User: The target is a STAS domain-containing protein: MTFFPTPHDLPECTLLGFPSEIDLSNADVVLVGALDVVDARRDRLRLLVLDLTRTHFMDSQGVRVIAGLRVRLPRPAQLRVAARPEGMASRVLELTGMRRDVPVYDNLAEAIES
The starting antibody Fv, numbered sequentially along each chain, is: VH: QVQLQESGPGLVKPSETLSLTCTVSGFLDDFDDYHWVRQAPGKGLEWLGVIIAFEFKFYNTPFTSRLTISVDTSKNQFSLKLSSVTAADTAVYYCARDSLKDGIHWGQGTLVTVSS VL: EIVLTQSPDFQSVTPKEKVTITCRASQSIHKSLHWYQQKPDQSPKLLIKHASTLVSGIPSRFSGSGSGTDFTLTINSLEAEDAATYYCQQSFNLKGTFGQGTKLEIK

Backbone model:
Amino acid sequence: MTFFPTPHDLPECTLLGFPSEIDLSNADVVLVGALDVVDARRDRLRLLVLDLTRTHFMDSQGVRVIAGLRVRLPRPAQLRVAARPEGMASRVLELTGMRRDVPVYDNLAEAIES
Amino acid sequence: QVQLQESGPGLVKPSETLSLTCTVSGFLDDFDDYHWVRQAPGKGLEWLGVIIAFEFKFYNTPFTSRLTISVDTSKNQFSLKLSSVTAADTAVYYCARDSLKDGIHWGQGTLVTVSS
Amino acid sequence: EIVLTQSPDFQSVTPKEKVTITCRASQSIHKSLHWYQQKPDQSPKLLIKHASTLVSGIPSRFSGSGSGTDFTLTINSLEAEDAATYYCQQSFNLKGTFGQGTKLEIK
Repeated sequence: MTFFPTPHDLPECTLLGFPSEIDLSNADVVLVGALDVVDARRDRLRLLVLDLTRTHFMDSQGVRVIAGLRVRLPRPAQLRVAARPEGMASRVLELTGMRRDVPVYDNLAEAIES
Repeated sequence: QVQLQESGPGLVKPSETLSLTCTVSGFLDDFDDYHWVRQAPGKGLEWLGVIIAFEFKFYNTPFTSRLTISVDTSKNQFSLKLSSVTAADTAVYYCARDSLKDGIHWGQGTLVTVSS
Repeated sequence: EIVLTQSPDFQSVTPKEKVTITCRASQSIHKSLHWYQQKPDQSPKLLIKHASTLVSGIPSRFSGSGSGTDFTLTINSLEAEDAATYYCQQSFNLKGTFGQGTKLEIK
């Protein structure tokens, strides 16, 4: 799992790059790794952006990861997702209804700036 | 060593609501997915639905209007309600816990007969 | 909606023979397919996860292969205890639907 520093180099905003494929083989590692980053930020975190723009395959295990992060993110932090509009990750998020609970943006810049 | 136990009435009258409860040993974990599956006598397995992170519910398409899955974390239970039952709903009902860490665990199943 | 179609529905088999069961998905599900064994009056038992990963404790005579739409469960040297019904299940879209099942009987 890969993550990027924020444009402001502050612990209040964290960008996490998801792997190219998310399935049963790596979902637990991705979730635990993301939670470790969230825990390191604690009360200071205000925005967590999940970057799925390079994720070209995702099944239901990816939704489990996003759901797990969403319910464990300490308030008042927000969770946002960036995913390519014609990509598989975006389609899976639409089909599962996850977009109703987690904002999904077409690119990373919109996810960060909105 | 996780154990799941289905409980509820074995006989339900047509048009009534079928209610089952699955009790999980230990505690419910919001990292896990909790499923209901059924099997009519002599037929195959039919997935009914899942609850994820105690919040996100997904149901098999034919059951979206009749099925409700719920969780009671204080009792370590999750439940199934299927409304407006008919004889076609006669089946063995299984609960299952799908853990990212521990894999899937099934209850023993309980037969529910829909008959007047 | 993802539909899984198994073949054959039934097969009568001789011990020590190689048995092949297929599962075809109505759309690509990559490797998000699992194989279960169910004996009479028992809960389903997971054999193969993620198309080809053998579950711990399952005999090595069981193997799985395939990706996309076409998947295969193989029993390389059938044992009498393998008489059971076998199901494929997909987990691509959170709706863990099953195939219709394949019943194996011993001759």

Advisor: Every structure and binding outcome here is computed, not measured.

User: The first variant is H:F31Y + H:F58I, where H: and L: mark the antibody's heavy and light chains and target residues have no prefix. The starting design, our template until something beats it, has no reliable pose to show what either phenylalanine touches. Which way does the pair shift affinity?

Advisor: Downward; predicted affinity drops. The swaps add a hydroxyl in CDR-H1 and replace a ring with a branched side chain in CDR-H2. The pose stays uncertain, so contacts cannot explain the loss.

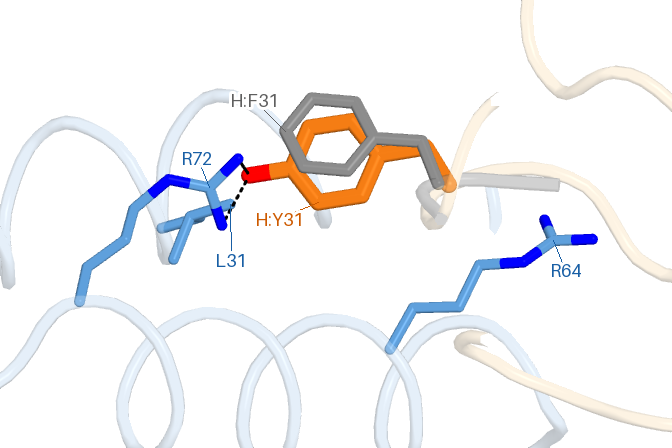
H:F31Y near L31, R64 and R72, with the old binder laid onto the new pose, the old side chain gray, the new one orange and target residues blue. The close-ups each come from a single predicted structure, whose polar contacts are dashed; the text follows the consensus of the predictions, so the two can differ.

User: H:D33Q + H:E55F removes acids from CDR-H1 and CDR-H2, their partners likewise unknown. Is this variant predicted to be the better binder?

Advisor: No, predicted worse. Losing negative charge may matter, but the pose is unreliable and the two effects cannot be separated.

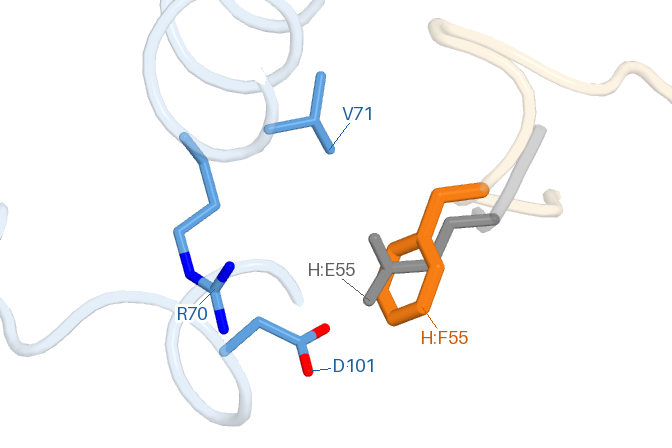
H:E55F near R70, V71 and D101.

User: H:F56V shrinks a CDR-H2 residue whose contacts are also unclear. Is it harmful or helpful?

Advisor: Harmful, the prediction suggests. There is still no dependable pose, though the position may need a larger or aromatic side chain.

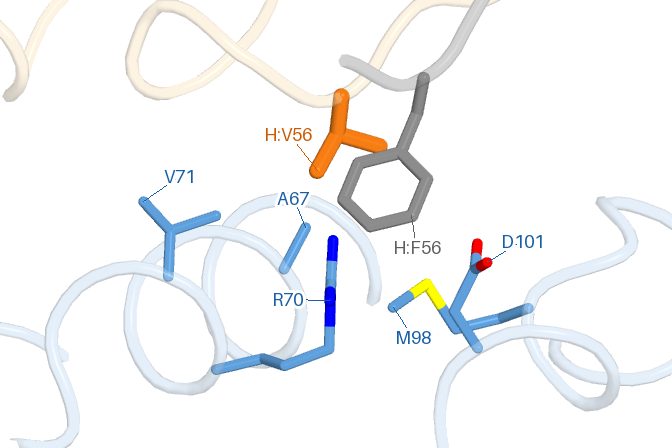
H:F56V with A67, R70, V71, M98 and D101.

User: H:F31L puts leucine in place of the CDR-H1 phenylalanine, whose partners remain undefined. Would this variant be preferred over the template?

Advisor: Yes, it is predicted to bind far better and becomes the template. The complex now has a credible pose, with H:L31 against the target's L31, G68 and R72. Leucine probably fits this helical surface better than a broad, rigid ring while staying hydrophobic.

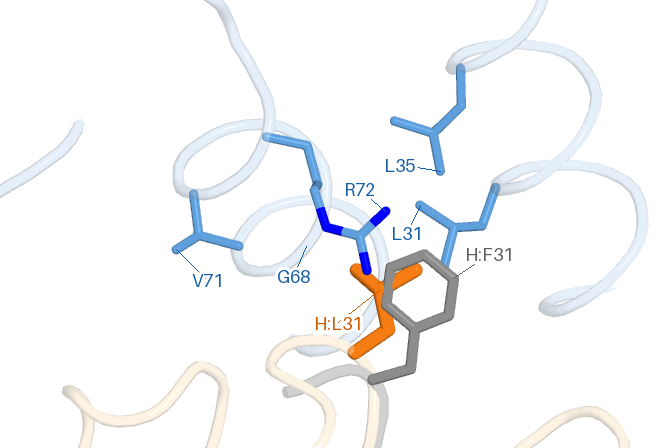
H:F31L with the target's L31, L35, G68, V71 and R72.

User: In this template, H:F56 rests against A67, R70, M98 and D101. Any binding benefit from H:F56Y?

Advisor: Yes, a predicted benefit, and the swap is kept. Tyrosine still packs against A67 and M98 and adds hydrogen bonds to R70 and D101. A ring with a polar tip seems to suit this partly hydrophobic, partly charged patch, whereas the earlier valine offers neither feature.

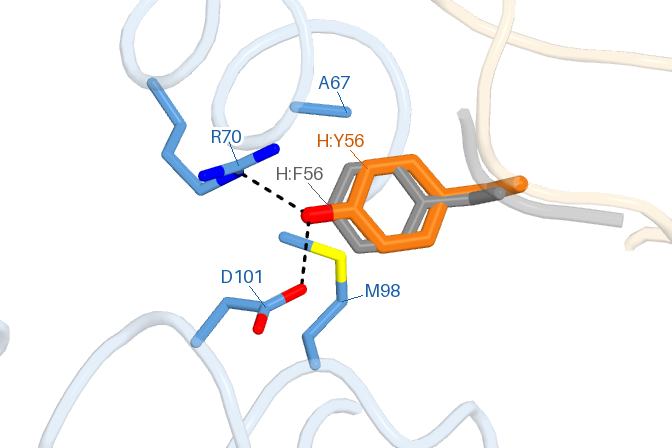
H:F56Y among A67, R70, M98 and D101.

User: H:L100 in CDR-H3 touches A27, D28 and R64, and L:S91 in CDR-L3 has a backbone hydrogen bond with S60. Does H:L100S + L:S91T raise, lower or preserve binding?

Advisor: It lowers predicted binding sharply, and the pose becomes uncertain. Serine may give up the leucine's packing, or threonine's extra methyl may crowd the loop near S60. The pair does not reveal which.

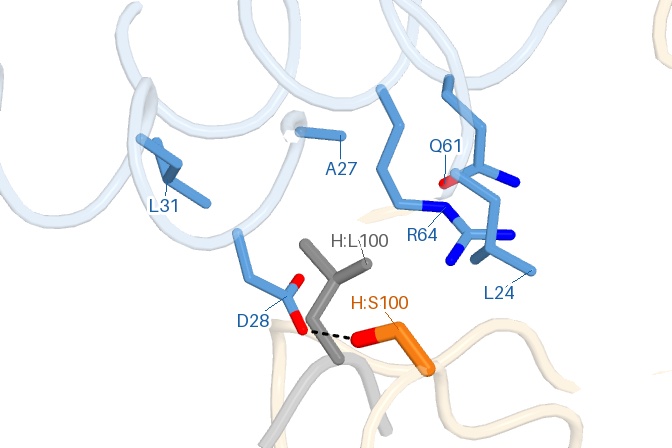
H:L100S with L24, A27, D28, L31, Q61 and R64.

User: L:S32 in CDR-L1 hydrogen-bonds to D59. Predict the direction in which L:S32P shifts affinity.

Advisor: Downward; affinity is expected to fall steeply. No trustworthy pose emerges. Proline lacks the hydroxyl for that bond and may also distort the loop.

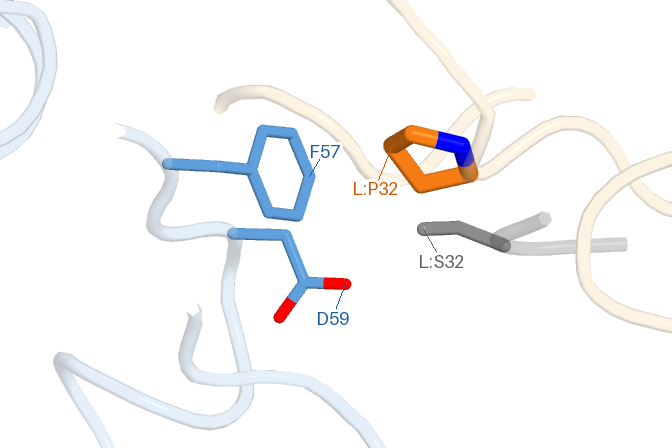
L:S32P beside F57 and D59.

User: L:F92 in CDR-L3 lies against F57 and M88, and its backbone bonds to that of S60. Is L:F92D predicted to be the better binder?

Advisor: No, predicted far worse, with no settled placement on the target. A small, charged aspartate is probably a poor substitute for a ring against two hydrophobic side chains.

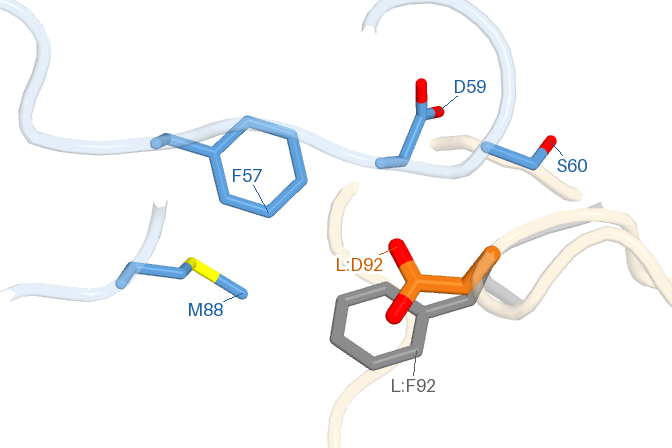
L:F92D near F57, D59, S60 and M88, with the variant laid onto the template's pose.

User: H:F58 contacts T96, while L:H30 in CDR-L1 contacts the target's F57. Is H:F58S + L:H30W harmful or helpful?

Advisor: Very harmful, according to the prediction, and the pose is no longer dependable. Lost packing at T96 or the bulk of tryptophan could be responsible; this variant alone cannot distinguish them.

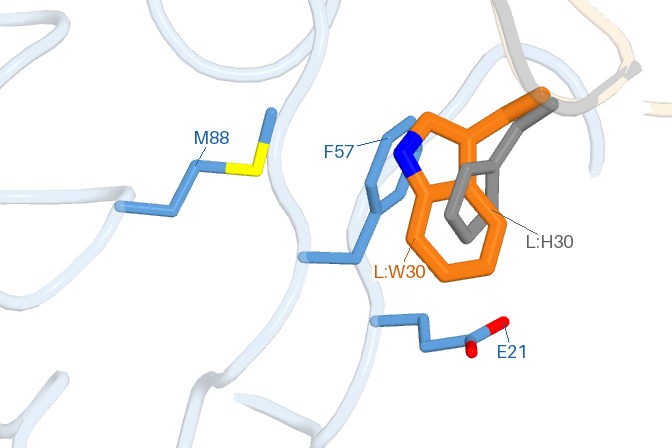
L:H30W near E21, F57 and M88, with the variant laid onto the template's pose.

User: L:L94 in CDR-L3 meets S60, V63 and T96. Would L:L94F be preferred over the template?

Advisor: No, neither is predicted to bind better, so the template stands. Phenylalanine keeps those contacts and also reaches R64. There seems to be room for a ring, but no reward for the added contact.

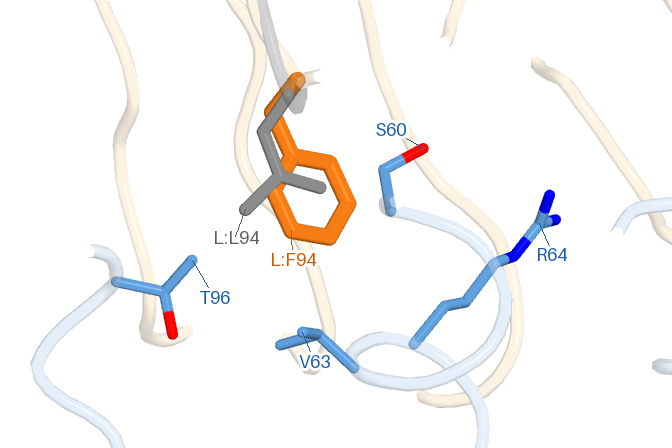
L:L94F with S60, V63, R64 and T96.

User: H:L100R replaces the leucine lying against A27, D28 and R64. Any binding benefit?

Advisor: None; it is a large predicted liability. Arginine touches the target's D28 and L31, loses A27 and R64, and makes no salt bridge with D28. Its charge may be unwelcome near R64. A need for hydrophobic packing here would also fit the earlier variant containing H:L100S.

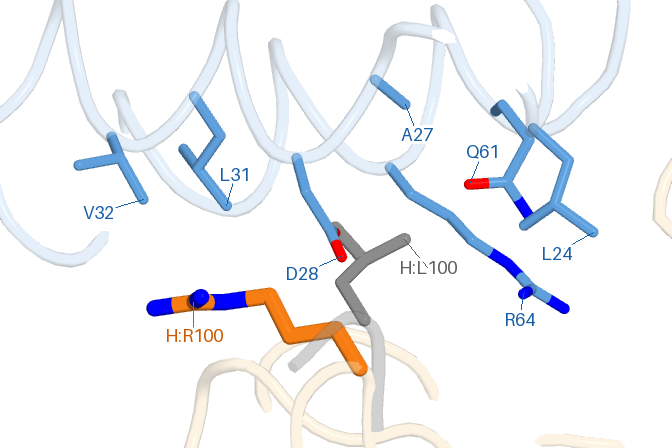
H:L100R with L24, A27, D28, L31, V32, Q61 and R64.

User: In CDR-H2, H:A53 sits against A67 and V71, while H:Y56 touches A67 and M98 and bonds to R70 and D101. Does H:A53L + H:Y56I raise, lower or preserve binding?

Advisor: It lowers computed binding greatly and leaves the pose in doubt. Isoleucine cannot supply tyrosine's ring or hydroxyl, and leucine may overfill alanine's space against the helix. Either or both could account for the drop.

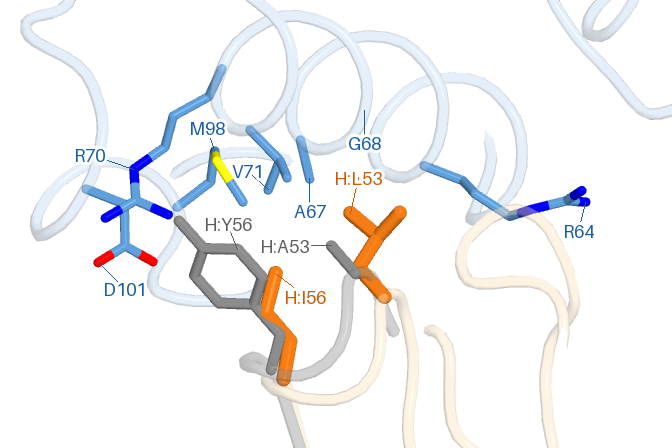
H:A53L + H:Y56I with R64, A67, G68, R70, V71, M98 and D101.

User: L:N93 in CDR-L3 only grazes S60. Which way does L:N93H shift affinity?

Advisor: Neither way; predicted affinity is about the same, and the swap is not kept. Histidine also just brushes S60, so this side chain probably contributes little.

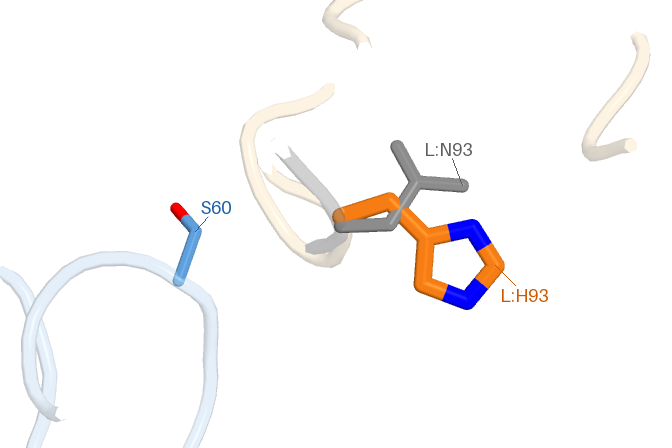
L:N93H beside S60.

User: H:K101 in CDR-H3 makes slight contact with D28, and L:L94 touches S60, V63 and T96. Is H:K101R + L:L94P predicted to be the better binder?

Advisor: Yes, predicted better, and both swaps enter the template. Arginine only skims D28 and V32. Proline keeps S60 and T96 but loses V63, while nearby L:S91 gains a backbone-to-backbone hydrogen bond with S60. Proline may hold CDR-L3 in a favorable shape, though neither swap is tested alone.

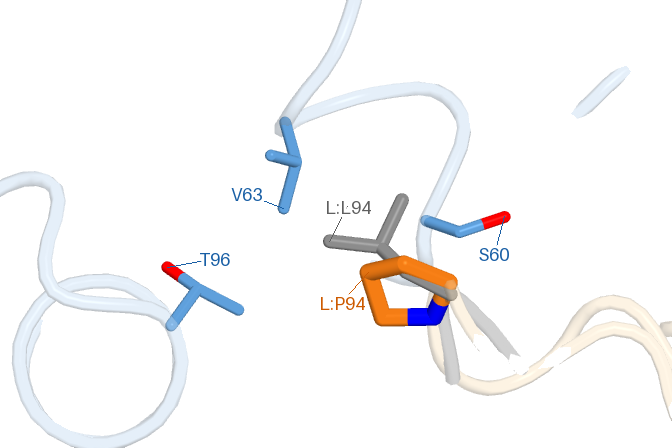
L:L94P with S60, V63 and T96.

User: H:D29 in CDR-H1 forms a salt bridge with R72. Is H:D29S harmful or helpful?

Advisor: Neither, by the prediction, so aspartate stays. Serine loses the bridge and hardly reaches R72. The neighboring H:D30 also pairs with R72 in the template, which may make this bridge dispensable.

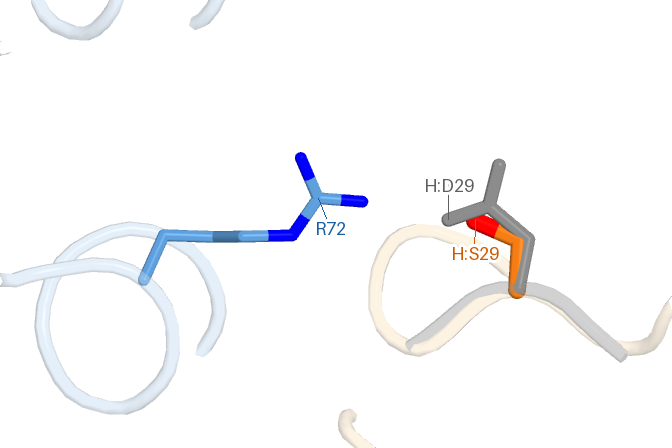
H:D29S beside R72.

User: L:H30W on its own replaces the histidine resting on F57. Would this variant be preferred over the template?

Advisor: No, their modelled binding is comparable, and histidine stays. Tryptophan touches F57 and M88, but L:F92 loses its own contact with M88, so the changes may cancel. This points to H:F58S as the likely problem in the earlier pair, although the template has changed since.

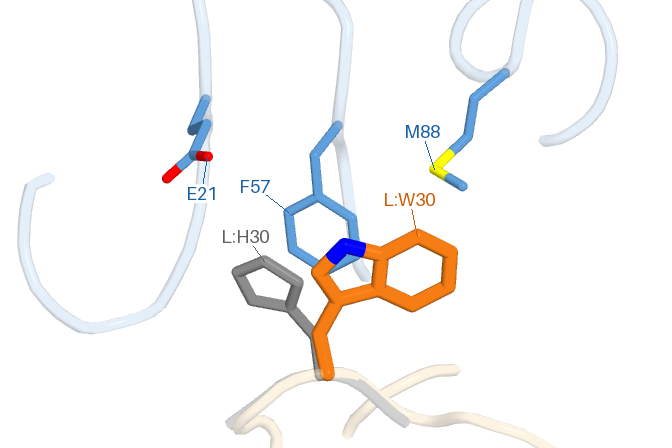
L:H30W with E21, F57 and M88.

User: Which design ranks best overall?

Advisor: The one carrying H:F31L + H:F56Y + H:K101R + L:L94P. It is predicted to bind far better than the start and has a confidently modelled interface.

Its sequence is: VH: QVQLQESGPGLVKPSETLSLTCTVSGFLDDLDDYHWVRQAPGKGLEWLGVIIAFEYKFYNTPFTSRLTISVDTSKNQFSLKLSSVTAADTAVYYCARDSLRDGIHWGQGTLVTVSS VL: EIVLTQSPDFQSVTPKEKVTITCRASQSIHKSLHWYQQKPDQSPKLLIKHASTLVSGIPSRFSGSGSGTDFTLTINSLEAEDAATYYCQQSFNPKGTFGQGTKLEIK

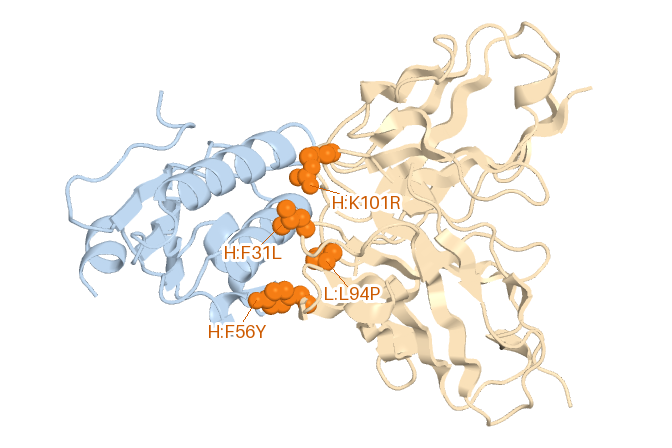
The whole final complex, with the target pale blue, the binder pale orange and side chains that differ from the start as orange spheres.

User: What does this target want from a binder?

Advisor: The predictions favor well-sized hydrophobic side chains against its helices: leucine at H:31 for the target's L31, G68 and R72, and leucine at H:100 for A27, D28 and R64. Tyrosine is the preferred residue at H:56, combining packing with hydrogen bonds to R70 and D101. A small H:A53 and an aromatic H:F58 look worth keeping, though that evidence comes from paired swaps.

Acids meet the target's arginines in the modelled complex: H:D33 and H:D98 pair with R64, H:E55 with R70, and H:D30 and the more dispensable H:D29 with R72. On the light chain, the predictions favor a hydrogen-bonding serine at L:32 for D59, a ring at L:92 for F57 and M88, and a CDR-L3 backbone bonded to S60, possibly helped by L:P94.

They argue against phenylalanine at H:31, valine at H:56, arginine at H:100, aspartate at L:92 and proline at L:32. Larger rings at L:30, L:93 and L:94 are tolerated but bring no predicted gain.